Biochemist: The target is a Tox-REase-5 domain-containing protein from Gordonia bronchialis, possibly just one domain of it, and the binder is a nanobody, numbered sequentially along its chain.

Target: MIAIGAARFDGRAPDGVLVSTFSGYDPKVTSAGTFTLSWPGTGEMVQRAQTQIRATSDPIRWVFDGKRAADAAVALLRSEGITGIQVVHVPA

Starting nanobody: QVQLVESGGGLVQAGGSLRLSCAASGIISSINAMGWYRQAPGKERELVAGIDLGDGSTYYADSVKGRFTISRDNAKNTVYLQMNSLKPEDTAVYYCAAARPGSALVDYWGQGTQVTVSS

How does it sit?

Structural biologist: All the structures here are predictions, and the outcomes are computed from them, not measured. The nanobody gathers around target Pro14, using Ala33, Tyr37, Leu47, Ala99 and Val106. Its Tyr37 hydrogen-bonds to the backbone of target Arg12, and Tyr59 also bonds to that arginine. In CDR3, Leu105 lies across target strand residues Gly11, Arg12, Ala13 and Val19. Binder Asp52 sits near a like charge, target Asp15.

Biochemist: What do A99L and L105F do in CDR3?

Structural biologist: Predicted binding is much weaker. Both replacements add bulk, one against target Pro14 and one against the strands. The variant cannot be placed reliably, so crowding is only a guess.

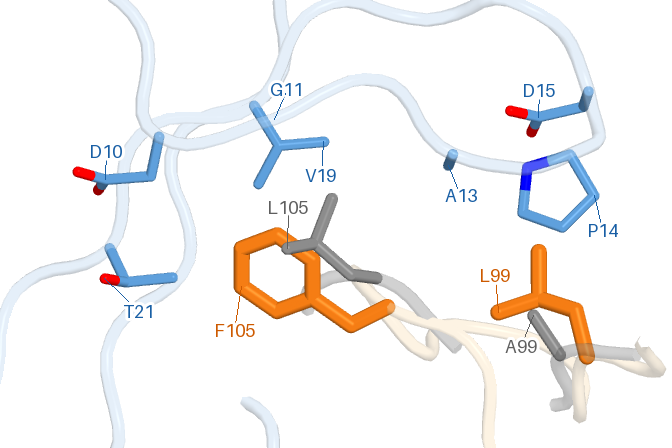
L105F and A99L near target Pro14 and Val19, with old side chains gray, new ones orange and target residues blue. Dashes in these pictures mark polar contacts in a single prediction; the description keeps to bonds found in a majority of the models.

Biochemist: And D52S, P101S and L105F together?

Structural biologist: This variant ranks better and becomes the working design. Ser52 removes the negative charge near target Asp15, plausibly easing repulsion, while Ser101 makes no lasting contact. Phe105 packs against target Arg12 and Ala13, a smaller patch than leucine covered. Since phenylalanine can be accommodated, suspicion for the previous result leans toward A99L.

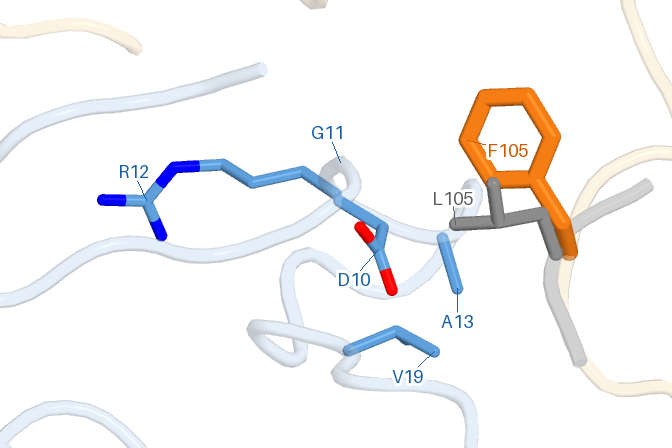
L105F beside target Gly11, Arg12, Ala13 and Val19.

Biochemist: What about A99P, G102V and F105E?

Structural biologist: The modelled interaction gets far weaker. No dependable pose emerges. Glutamate puts a charge where a ring lay against the target strand, and proline and valine may restrict the shape of CDR3.

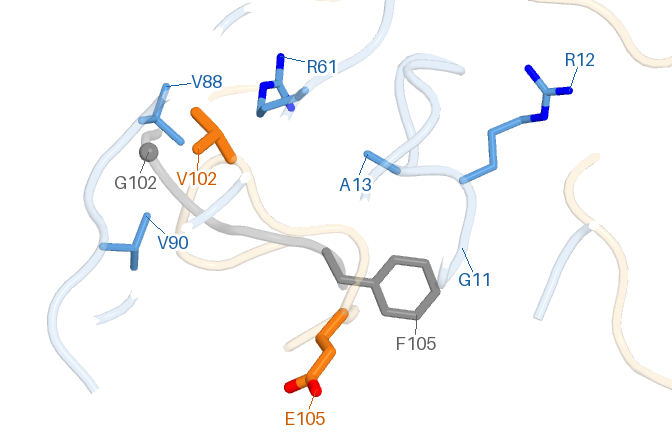
G102V and F105E with target Arg12, Ala13 and Val90.

Biochemist: How do G35D, Y59A and F105I fare?

Structural biologist: They are predicted to diminish binding greatly. The placement is uncertain, but alanine cannot keep Tyr59's hydrogen bond to target Arg12, and Asp35 would bring a charge close to the nonpolar ring of target Pro14.

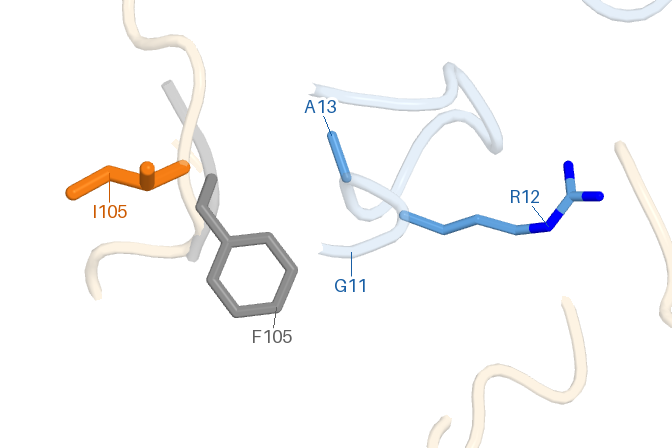
F105I laid onto the earlier pose, beside target Gly11, Arg12 and Ala13.

Biochemist: Suppose we take S29F in CDR1 with G102I in CDR3?

Structural biologist: Predicted binding is stronger, and both enter the working design. Position 29 has no steady contact before or after. Gly102 grazed target Val90, and isoleucine also brushes target His89. Such light contacts hardly explain the gain.

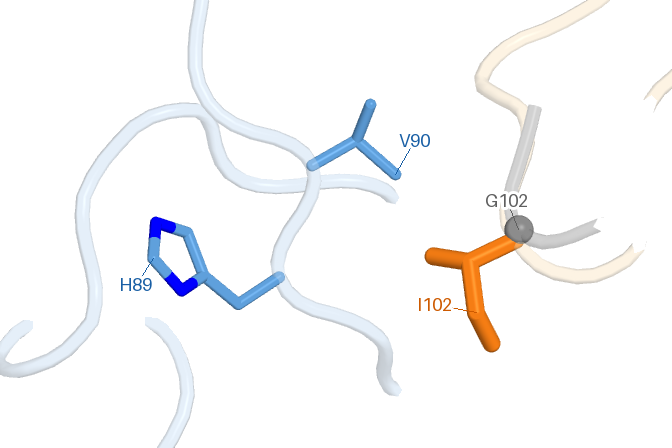
G102I near target His89 and Val90.

Biochemist: What happens with Y59F and A99I?

Structural biologist: The variant ranks worse. Phe59 still packs against target Arg12 and Gly16, but without the hydroxyl it loses the hydrogen bond to Arg12, a plausible cost. Ile99 rests on target Pro14 as alanine did, gaining no new partner.

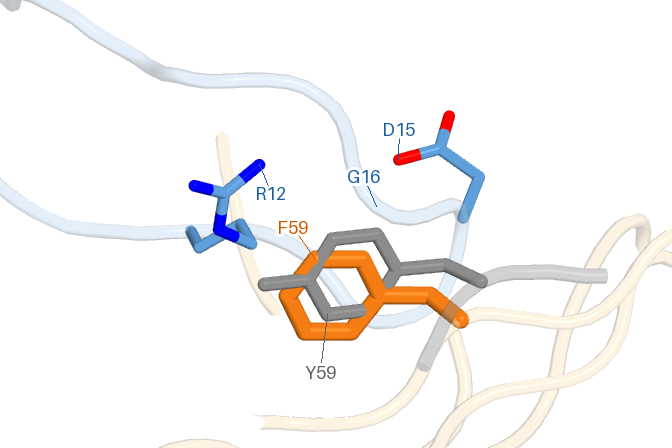
Y59F with target Arg12, Asp15 and Gly16.

Biochemist: And A97V with I102S?

Structural biologist: That pair is inferior by the score. Val97 presses more closely on target Pro14 than alanine did, but binder Tyr37 loses its packing there, so one contact may displace another. Ser102 no longer reaches target His89.

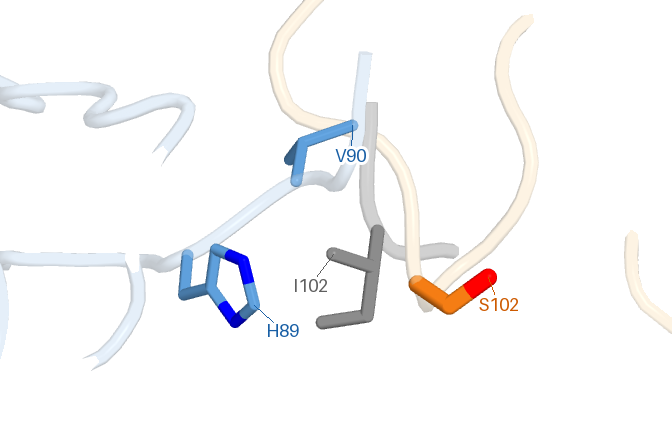
I102S near target His89 and Val90.

Biochemist: What do I102M and A104V bring?

Structural biologist: The modelled interaction gets weaker. Met102 makes the same light contacts as isoleucine, and Val104 turns a glancing touch into packing on target Val63 and Val90. Binder Phe105 gains target Asp10 and Val19 while losing Ala13. The added packing leaves the decline unexplained.

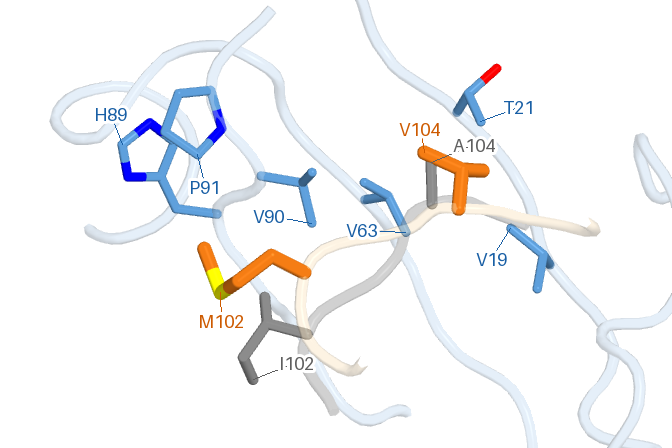
A104V and I102M with target Val63, His89 and Val90.

Biochemist: Take Y59K, A97F and S103G next.

Structural biologist: The variant ranks far worse. It has no trustworthy pose. Lys59 would put a positive charge beside target Arg12, Phe97 may crowd target Pro14, and Gly103 could loosen CDR3.

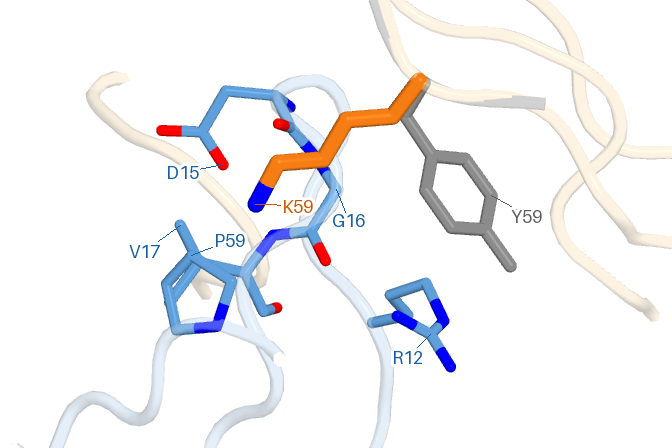
Y59K laid onto the earlier pose, near target Arg12, Asp15 and Gly16.

Biochemist: What about G35M and V106S?

Structural biologist: Predicted binding is much weaker. Both positions border target Pro14. Methionine may overfill the space glycine left, while serine gives up valine's nonpolar surface, though the structure is too uncertain to confirm either.

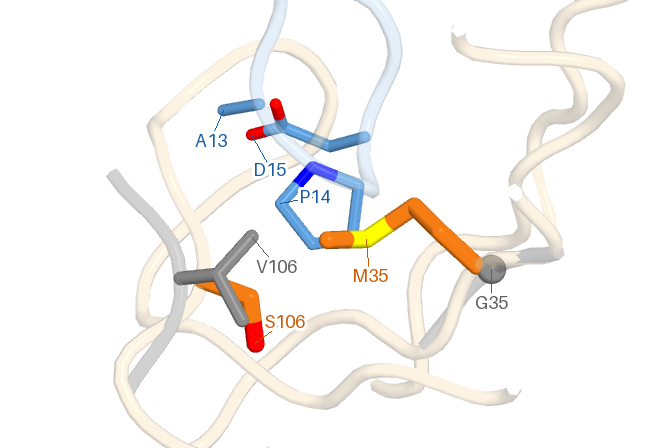
V106S and G35M laid onto the earlier pose, around target Ala13, Pro14 and Asp15.

Biochemist: And G50P with Y59M, both in CDR2?

Structural biologist: The result is far inferior by the score. Pro50 packs on target Pro14 and Asp15, where glycine only skimmed Pro14, and the nanobody shifts. Met59 loses tyrosine's hold on target Arg12, as do binder Tyr37 and Leu47. Tyr37 bonds to the backbone of target Ala13 and Gly16 instead, apparently a poor exchange.

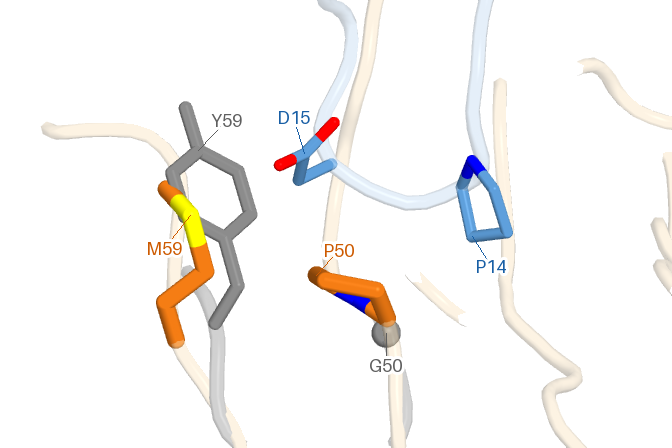
Y59M and G50P beside target Pro14 and Asp15, with the old binder laid onto the new pose.

Biochemist: How does F29S with F105A do?

Structural biologist: It is predicted to diminish binding sharply. Phe105 covered target Gly11, Arg12 and Ala13, whereas alanine holds none of them. Position 29 still has no steady contact, so the lost packing at 105 is the likelier cause.

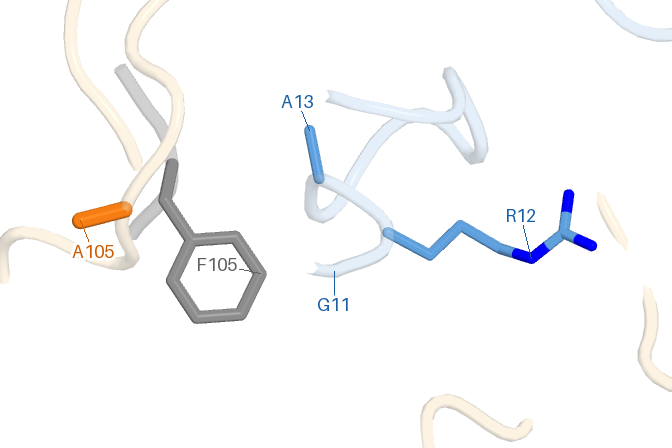
F105A beside target Gly11, Arg12 and Ala13.

Biochemist: What comes of I51L and F105L?

Structural biologist: The modelled interaction gets stronger, making this the working design. Leu51 gives up a faint touch on target Pro14, and the restored Leu105 spans target Asp10, Gly11, Arg12 and Val19. The pose shifts, with Tyr59 losing its bond to target Arg12 and packing on Asp15.

CDR3 now does more. Arg100 packs on target Val90 and bonds to the backbone of Pro91, Ile102 pairs backbones with target Asp15, and Ser103 bonds through its backbone to target Arg61. These contacts may outweigh the losses, though neither replacement alone can be credited.

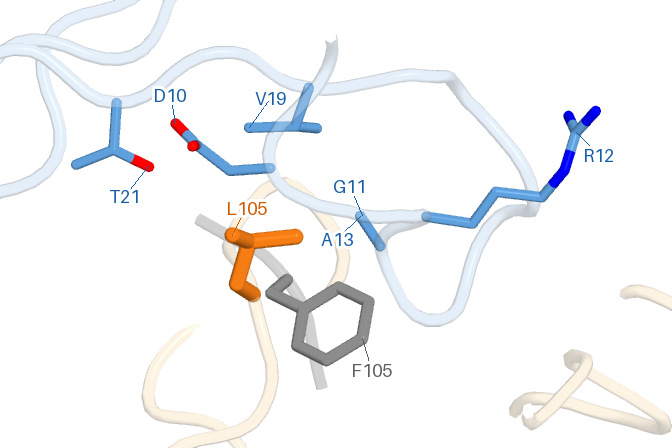
F105L against target Asp10, Gly11, Arg12 and Val19.

Biochemist: From there, what do G50D and S101G do?

Structural biologist: They rank far worse. No convincing pose is found. Asp50 would place a negative charge by target Pro14 and near Asp15, and Gly101 may make CDR3 too flexible.

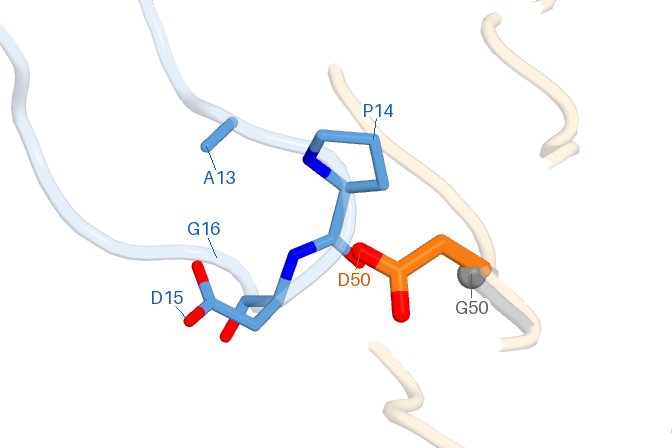
G50D laid onto the earlier pose, near target Pro14 and Asp15.

Biochemist: And I102G, S103P and L105P?

Structural biologist: Predicted binding is far weaker. The nanobody moves, and Gly102 loses isoleucine's packing on target Pro14 and Asp15, along with the backbone bond. Pro103 trades target Arg61 for Thr21 and Val90, while Pro105 keeps only target Gly11. The prolines probably reshape the loop.

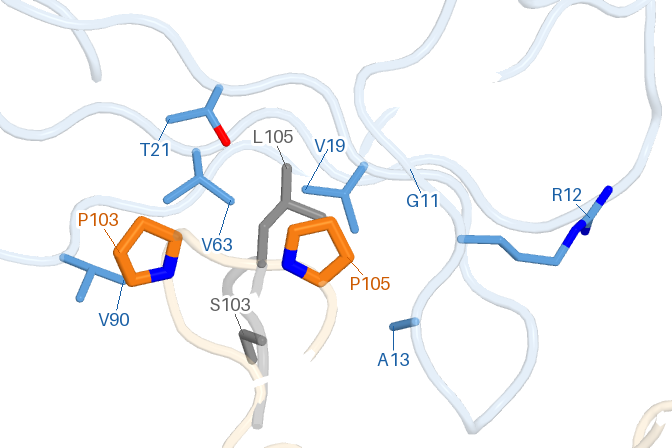
L105P and S103P with target Gly11, Thr21 and Val90.

Biochemist: What about A33L in CDR1 with S103W?

Structural biologist: That variant is much inferior by the score. Leu33 still packs on target Pro14, and Trp103 keeps the bond to target Arg61 while adding Val88. But binder Ile102 loses its backbone bond to target Asp15, suggesting that the extra bulk disturbs the loop's seating.

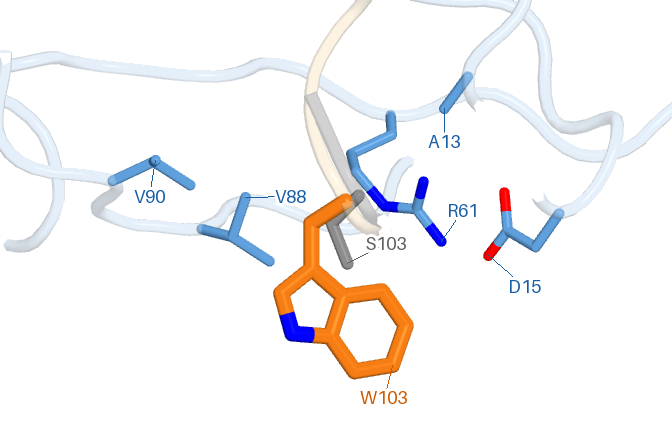
S103W near target Asp15, Arg61 and Val88.

Biochemist: How do R100D and S103R fare?

Structural biologist: The modelled interaction gets much weaker. The short Asp100 loses arginine's contacts with target Val90 and Pro91. Arg103 packs on Val90 but leaves target Arg61, perhaps repelled by its charge. The pose shifts, and binder Ile102 loses its backbone bond to target Asp15.

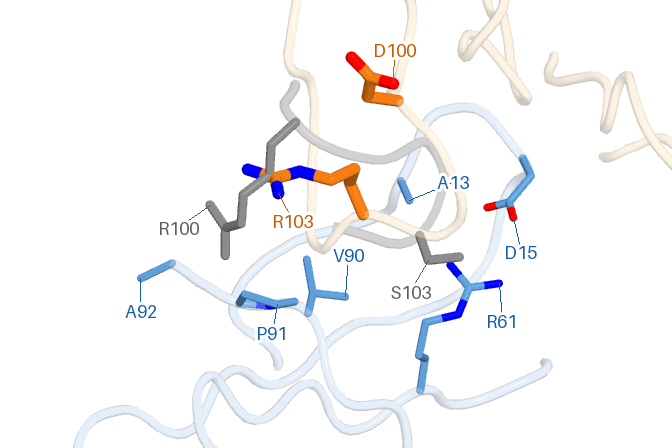
S103R and R100D with target Arg61, Val90 and Pro91.

Biochemist: And R100W, S101Y and S103D?

Structural biologist: These are predicted to diminish binding severely. Aspartate might seem suited to target Arg61, but it arrives with two large rings and without Arg100. With no reliable pose, their effects cannot be separated.

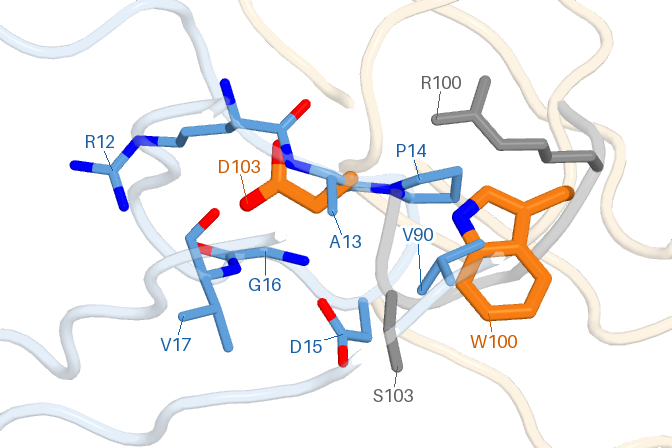
R100W and S103D laid onto the earlier pose, near target Pro14, Asp15 and Val90.

Biochemist: What happens with Y59F and A104N?

Structural biologist: The pair ranks far worse. Phe59 packs on target Arg12 and Gly16 instead of Asp15 and Gly16. The polar Asn104 meets nonpolar target Val63, where alanine only grazed the surface. Binder Arg100 loses target Val90 and Pro91, and Ile102 comes off target Pro14, so CDR3 appears unseated.

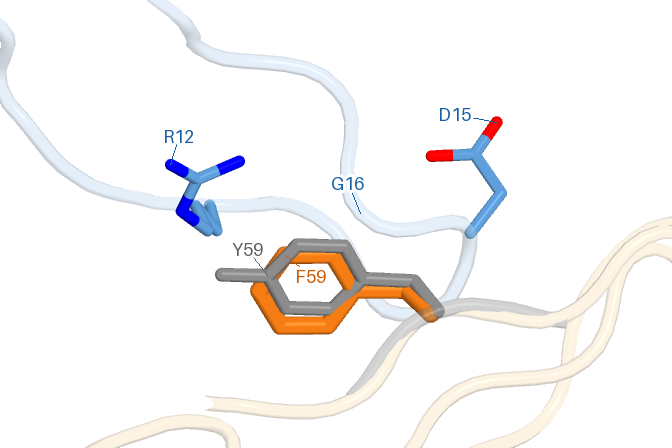
Y59F near target Arg12, Asp15 and Gly16, with the old binder laid onto the new pose.

Biochemist: Which design is best overall?

Structural biologist: The one carrying S29F, I51L, D52S, P101S and G102I, with leucine back at 105. It ranks far better than the start, and its interface is predicted with confidence.

Final nanobody: QVQLVESGGGLVQAGGSLRLSCAASGIIFSINAMGWYRQAPGKERELVAGLSLGDGSTYYADSVKGRFTISRDNAKNTVYLQMNSLKPEDTAVYYCAAARSISALVDYWGQGTQVTVSS

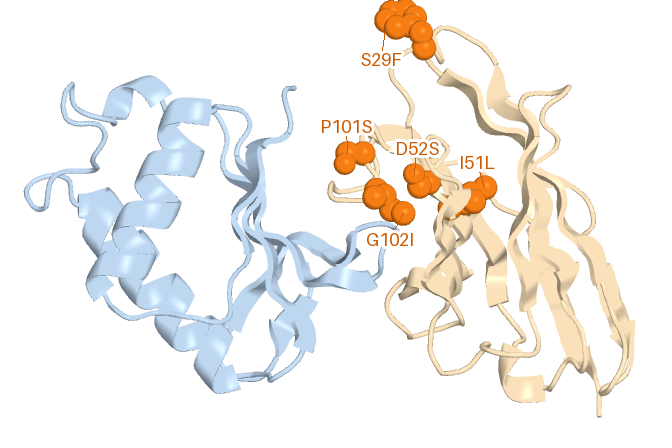
The final complex, with the target pale blue, the binder pale orange and side chains that differ from the start as orange spheres.

Biochemist: So what does this target want from a binder?

Structural biologist: The predictions favor a close, mostly nonpolar fit around target Pro14, supplied by binder Ala33, Leu47 and Ile102, with Tyr37 bonding to the backbone of target Arg12 and Tyr59 covering Asp15 and Gly16. Position 105 suits a sizeable hydrophobic side chain on the target strands, leucine in the best design. Arg100 provides the reach to target Val90 and Pro91, while Ile102 and a small Ser103 accompany backbone bonds to target Asp15 and Arg61. A neutral residue at 52 avoids the like charge of Asp15.

The replacements all came in groups, so individual lessons are inferences. Still, the predictions argue against enlarging binder positions 33, 35, 50, 97, 99 or 104, replacing Tyr59, putting aspartate beside target Pro14, or stripping the hydrophobic side chain from 105. They also warn against extra packing that costs CDR3 its backbone hydrogen bonds.